# A minibinder meets a plant dehydrogenase domain

The starting design is an 88-residue minibinder that lays its second helix across a hydrophobic patch on its target and pairs its second strand with one of the target's own. That target is a 6-phosphogluconate dehydrogenase NADP-binding domain-containing protein from flowering plants (Mesangiospermae). Every structure and binding effect described here is computed, not measured.

Target sequence: MASPAPAPPAAAAGTTPPLRIGLAGLTSMGQNLALNIAEKGFPISVYNRTAAKVDATVSRAAKEGALPVLGHRYPRAFVLSLVRPHTVVLLVQAGRAVDATIDALVPYLDARDAIVDSGNEWY

Starting binder: MPDDREKLEARLEKLRKAIQQLKDSPDDPEEQQKAAQDVFNQLILIRAGFPEFDDEVEKLLEMMAEVFAKKGFLRRSRKGVPIFSGRP

Folding the sequences together gives this model.
Amino acid sequence: MASPAPAPPAAAAGTTPPLRIGLAGLTSMGQNLALNIAEKGFPISVYNRTAAKVDATVSRAAKEGALPVLGHRYPRAFVLSLVRPHTVVLLVQAGRAVDATIDALVPYLDARDAIVDSGNEWY
Amino acid sequence: MPDDREKLEARLEKLRKAIQQLKDSPDDPEEQQKAAQDVFNQLILIRAGFPEFDDEVEKLLEMMAEVFAKKGFLRRSRKGVPIFSGRP
Repeated sequence: MASPAPAPPAAAAGTTPPLRIGLAGLTSMGQNLALNIAEKGFPISVYNRTAAKVDATVSRAAKEGALPVLGHRYPRAFVLSLVRPHTVVLLVQAGRAVDATIDALVPYLDARDAIVDSGNEWY
Repeated sequence: MPDDREKLEARLEKLRKAIQQLKDSPDDPEEQQKAAQDVFNQLILIRAGFPEFDDEVEKLLEMMAEVFAKKGFLRRSRKGVPIFSGRP
């Protein structure tokens, strides 16, 4: 009405360049790590099964200076957002959550890829 | 004066030496976990920001996989994806 959509090439906005690092698990430490990397100017793709934590992380990124964080709720889109070979850092609670996260991601990974399970031990 | 490329190459060489020290050092699990995590943290940042060093990062991750396999810490998924964890 007032002005047309300023970005009709949503394909261009939805066609982000491949990201170089993915982070799965948006605990408070995972959110902090994602934002720390993004503050350096390095785009980062993030994944969490619970959409509210993805939304919170993206909202923090927007508020803290439009930091380059790309959020995903679904594992396929998350892995496919990454440059090959895929490098994924896990920051989930130890135990079943680690196994469940690996199981969700592995269908979209191959043997050249790497998963680094950092737990909650990033410092 | 020295450019940022030279500093990053020196950092990667220090990481290579740290990985070799992990391979050769006694099995103190706490010190090994801390040293390995420090190597991964630096590799992750280099991967995130410096595509010109992708080949080097990939080589160093392969070296870490060999170290973890030798020490019995390497998990692999059914598709062969290496999982670097200090727990089984």

Along the helix, binder F40, I44 and A48 cover target V116, V89, I21 and F42, while nearby binder D54 forms a salt bridge with target R20. Along the strand, binder P82 and F84 make backbone hydrogen bonds with target I115 and D117. Each mutant is built on the working design, the best one so far, and replacements always refer to the binder.

## The helix edge and the loop between the strands

The first mutant is L45->F/P51->K/I83->L. Originally, L45 rests against target I37 and K40, P51 against target R20, and I83 against target I102 and I115. The predicted effect on binding is about nil, so the starting design stays.

All three new side chains keep those partners, and F45 also reaches target W122. Binder R47 rearranges its contacts too, so small gains and losses may cancel.

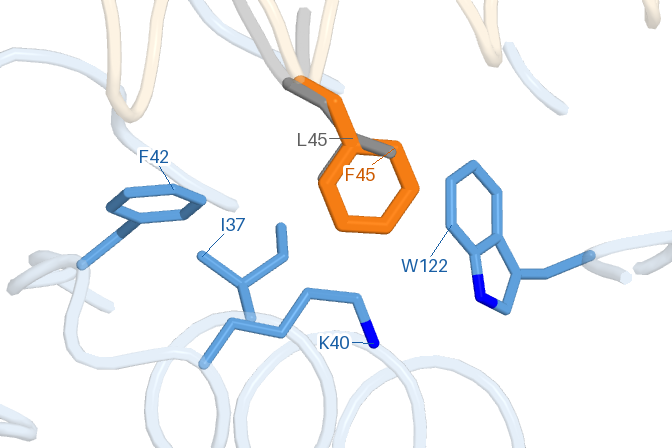
L45->F, with the old side chain in gray, the new one in orange, and target I37, K40, F42 and W122 in blue. Dashes in these pictures mark polar contacts in a single prediction; the text follows the consensus of the predictions, so the two can differ.

K79->R changes a loop lysine that touches target V106 and hydrogen-bonds to the backbone of target V106 and P107. Against the working design, it ties on predicted affinity and is not kept. R79 touches both residues without the hydrogen bonds, suggesting that those bonds add little.

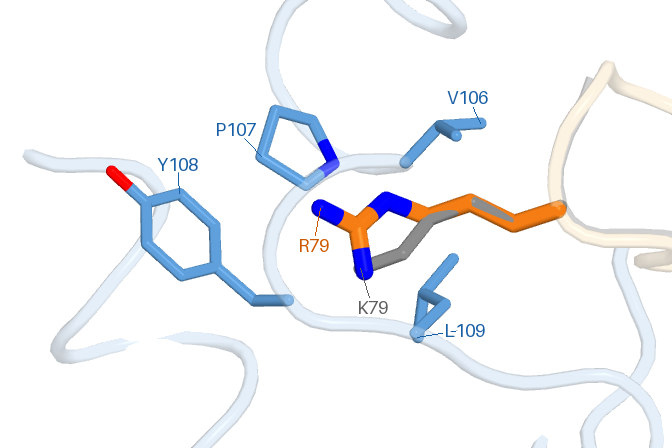
K79->R beside target V106, P107, Y108 and L109.

L45->V shortens the helix side chain lying against target I37 and K40. The computed outcome is no real change in binding, and leucine stays. V45 reaches only target K40, so touching I37 from here appears dispensable.

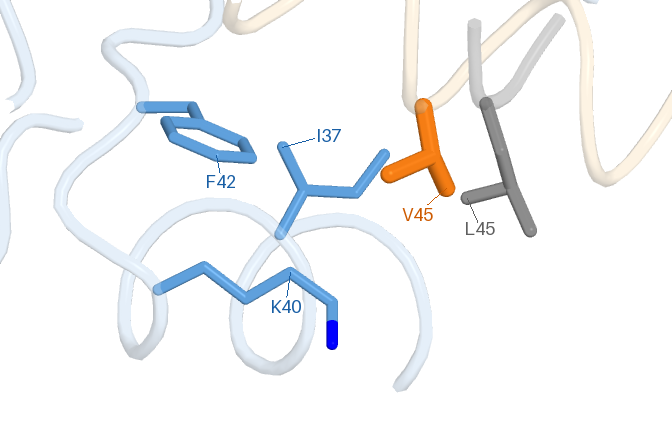
L45->V near target I37, K40 and F42.

K79->Q removes the charge from the lysine that bonds to the target backbone at V106 and P107. No net effect on binding is predicted, and lysine stays. Q79 loses the hydrogen bonds but still touches target V106, so neither the bonds nor the charge seems essential.

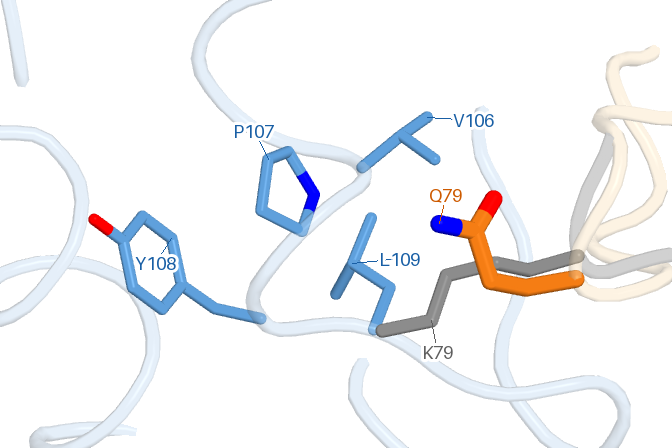
K79->Q alongside target V106 through L109.

## The strands and the end of the helix

R75->L replaces the first-strand arginine that forms a salt bridge with target D99. This mutant loses heavily to the working design on predicted affinity. L75 finds no lasting contact with the target. The likely cost is the salt bridge, since a shorter, nonpolar side chain offers an aspartate neither charge nor hydrogen bonds.

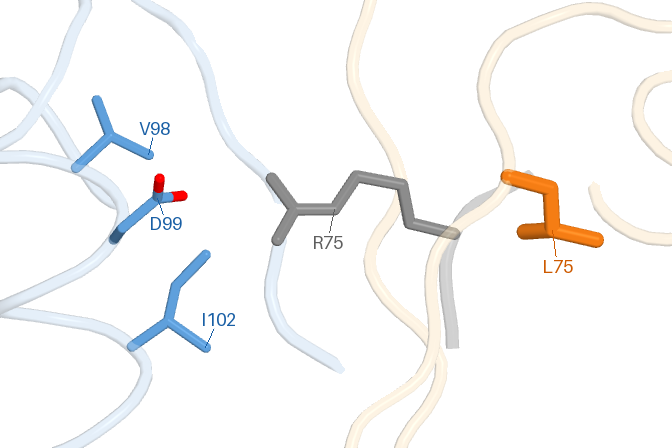
R75->L with target V98, D99 and I102.

G49->Y puts an aromatic ring at the helix end, where glycine only grazes target F42. The outcome is a loss of predicted binding. Y49 contacts target I37 and F42, but binder L45 leaves target K40, and binder R47 loses target I21 and its bond to the R20 backbone. The ring may unsettle its neighbors, though these contacts alone do not establish the cause.

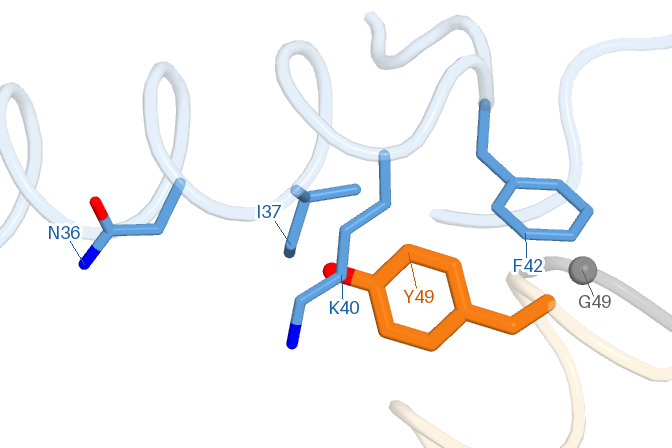
G49->Y among target N36, I37, K40 and F42.

A48->V enlarges the helix alanine sitting on target I21 and F42. What follows is a large impairment in modelled binding. V48 gains no partner, while binder L45, F50 and P51 lose their contacts with target K40, F42 and R20, respectively. Valine branches right beside the backbone, which suits helices poorly and may put bulk where there is little room.

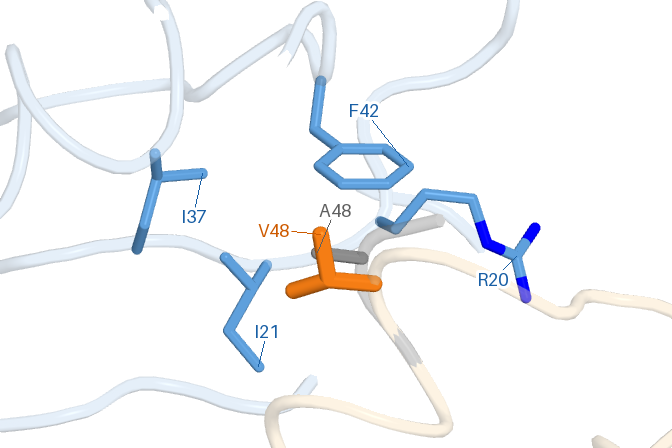
A48->V facing target R20, I21, I37 and F42.

P82->W replaces the second-strand proline that touches target D113 and pairs with the backbone of target I115. The mutant falls far behind the working design on predicted affinity.

W82 contacts target R112 and A114 and adds a backbone bond to target D113, but the whole binder shifts, and its I44 leaves target V89. Accommodating the large ring probably spoils the fit elsewhere.

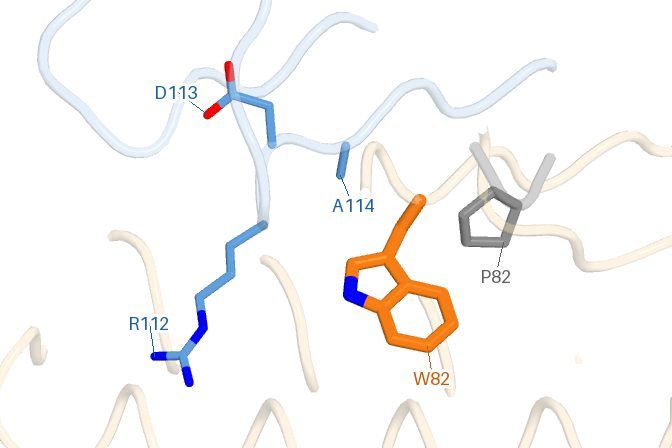
P82->W near target R112, D113 and A114, with the old binder laid onto the new pose.

## Around target K40, F42 and D99

The working design is still the starting sequence. L45->E puts an acid in place of the leucine touching target I37 and K40. The outcome is no real change in expected binding, and it is not kept. E45 gives up target I37 and forms a salt bridge with K40, perhaps an even trade at a tolerant position.

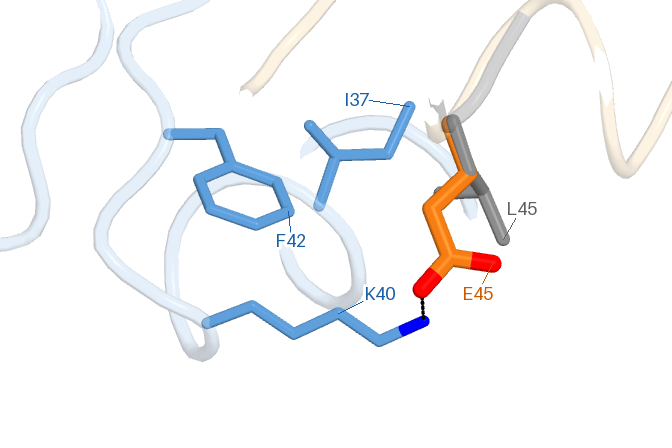
L45->E beside target I37, K40 and F42.

Q33->R/F50->R/R75->Y changes a helix glutamine that brushes target E121, a loop phenylalanine on target F42, and the arginine paired with target D99. Binding is predicted to be impaired.

Neither new arginine makes a stable target contact, and Y75 only skims target I102. Losing the salt bridge is again a plausible cause, but its share cannot be separated from the other replacements.

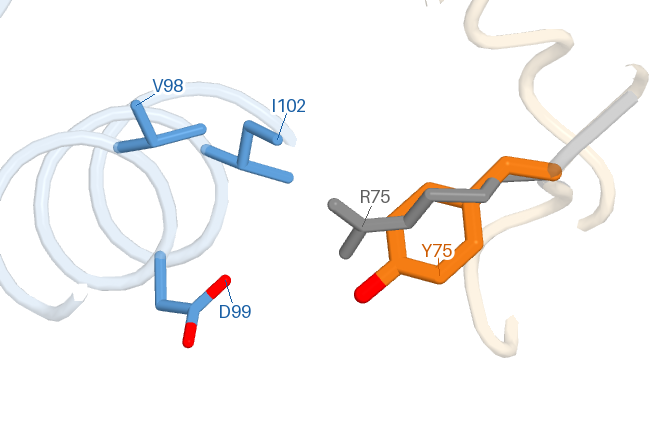
R75->Y with target V98, D99 and I102.

A48->L gives a longer side chain to the alanine position on target I21 and F42. This mutant wins on predicted affinity and becomes the working design.

L48 keeps both partners and extends to target I37, although some neighboring contacts, including binder F50 on target F42, disappear. Leucine branches farther from the backbone than valine does, so it probably fills this hydrophobic patch while sitting comfortably in the helix.

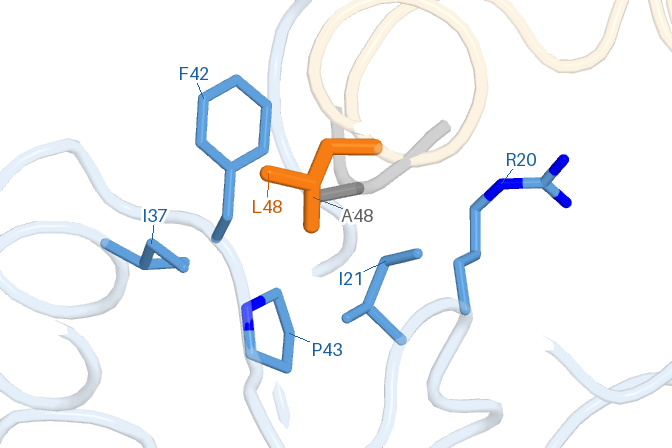
A48->L among target R20, I21, I37, F42 and P43.

## Around target P85, R112 and D117

R47->A/G80->L/P82->R alters both helix and strand. Binder R47 touches target I21 and hydrogen-bonds with target R20, P85 and T87. Binder G80 grazes target A111, and binder P82 lies against target D113 and A114 while pairing with I115. The outcome is a large loss of predicted binding.

The mutant cannot be placed reliably on the target, so there are no new contacts to interpret. Removing the arginine's bonds or distorting the strand could each contribute.

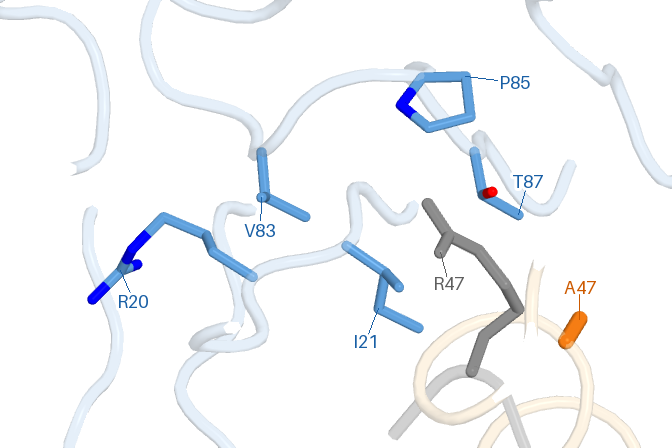
R47->A with target R20, I21, V83, P85 and T87.

S85->D changes the serine just past the second strand, which rests against target D117. A severe impairment of binding is predicted. The binder's placement is again uncertain, but repulsion between the new aspartate and the target's is a reasonable guess at the cause.

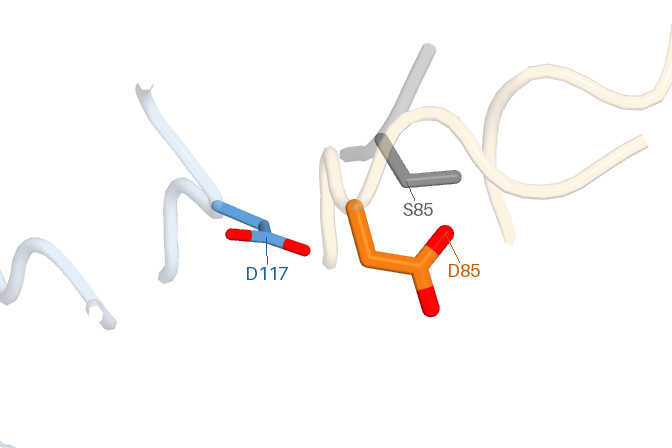
S85->D beside target D117.

In L43->F/E58->Q/R87->H, the old leucine lightly touches target V116, the third-helix glutamate has no lasting target contact, and the arginine forms a salt bridge with target D117. The mutant beats the working design on predicted affinity, and all three replacements are carried forward.

Q58 lies against target R112 and hydrogen-bonds to its backbone, while binder V57 gains contact with target P85. F43 only brushes target T87, and H87 only brushes target D117. Closer engagement of the third helix may outweigh the lost salt bridge, though no replacement here is tested alone.

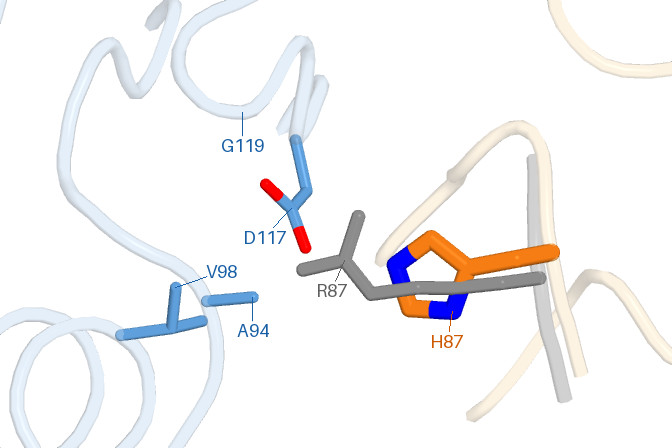
R87->H near target A94, V98, D117 and G119.

## Around target R20 and I21

F43->Y/R47->Y/S85->K changes the phenylalanine grazing target T87, the arginine contacting target R20, I21, P85 and T87, and the serine on target D117. The computed outcome is a large loss of binding.

Y47 hydrogen-bonds with target R20 and P85 but no longer with T87. Y43 still only grazes target T87, and K85 hardly meets target D117 despite their opposite charges. Binder I44 and L48 lose target V89 and I37, respectively, so poorer hydrophobic packing may be responsible.

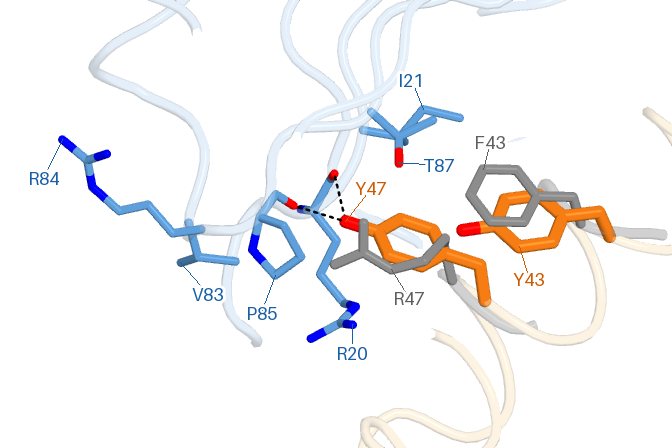
R47->Y and F43->Y with target R20, I21, V83, R84, P85 and T87.

L48->V shortens the leucine spanning target I21, I37 and F42. What follows is weaker predicted binding, so leucine stays. V48 keeps target I21 and F42 but falls short of I37, supporting the idea that both reach and shape matter here.

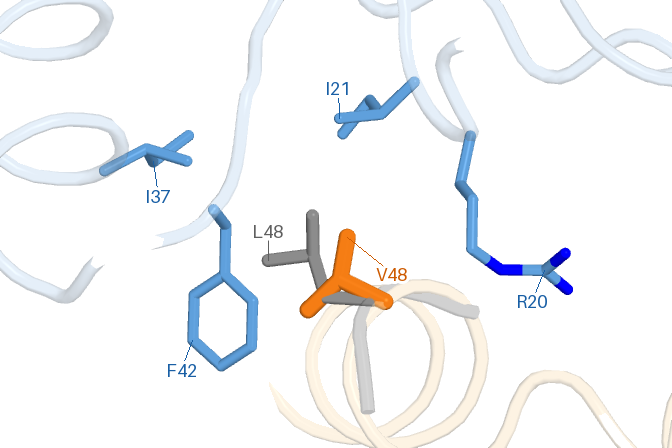
L48->V facing target R20, I21, I37 and F42.

D54->E lengthens the loop acid paired with target R20. Against the working design, it loses on predicted affinity.

The salt bridge survives, but binder R47's backbone bond to target R20 disappears, as do binder V57's contact with target P85 and binder Q58's bond to target R112. The extra carbon may nudge the flanking helices out of place.

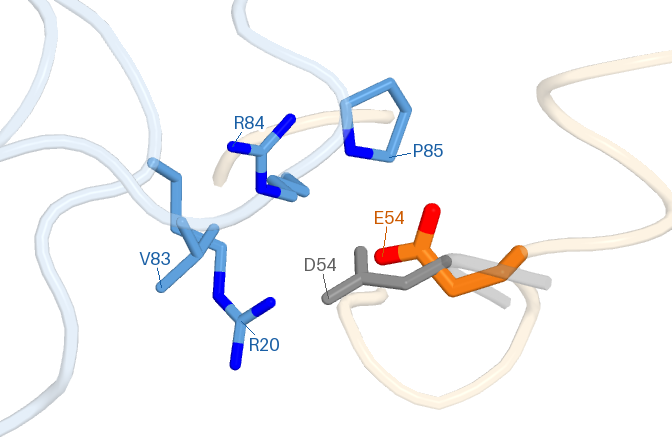
D54->E near target R20, V83, R84 and P85.

## The whole interface

The best design overall carries L43->F/A48->L/E58->Q/R87->H. It is predicted to bind far better than the starting design, and its interface is modelled with confidence.

Final binder: MPDDREKLEARLEKLRKAIQQLKDSPDDPEEQQKAAQDVFNQFILIRLGFPEFDDEVQKLLEMMAEVFAKKGFLRRSRKGVPIFSGHP

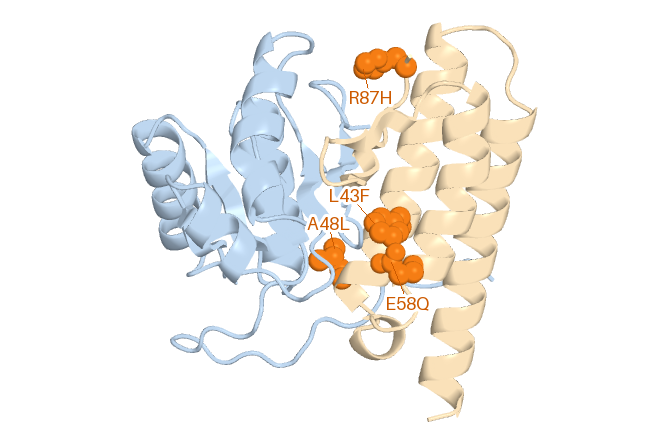
The final complex, with the target in pale blue, the binder in pale orange, and side chains that differ from the start as orange spheres.

The predictions favor a hydrophobic helix face, with binder F40, I44 and L48 covering target I21, I37, F42, V89, V116 and W122. At position 48, leucine does best of the residues tried and valine worst. Beside that helix, binder V81 through F84 lie along the target's strand and pair with its I115 and D117.

Around this core, the predictions favor arginine at binder position 75 for target D99, the shorter acid aspartate at 54 for target R20, and a small, neutral serine at 85 beside target D117. Binder R47 seems worth keeping, and F43, Q58 and H87 help as a set, but the evidence for all four comes from combined replacements. Binder positions 45 and 79 tolerate every alternative tried.

The choices to avoid in the binder, on predicted binding, are valine at 48, a large ring at 49 or 82, glutamate at 54, aspartate at 85, and giving up the salt bridge at 75.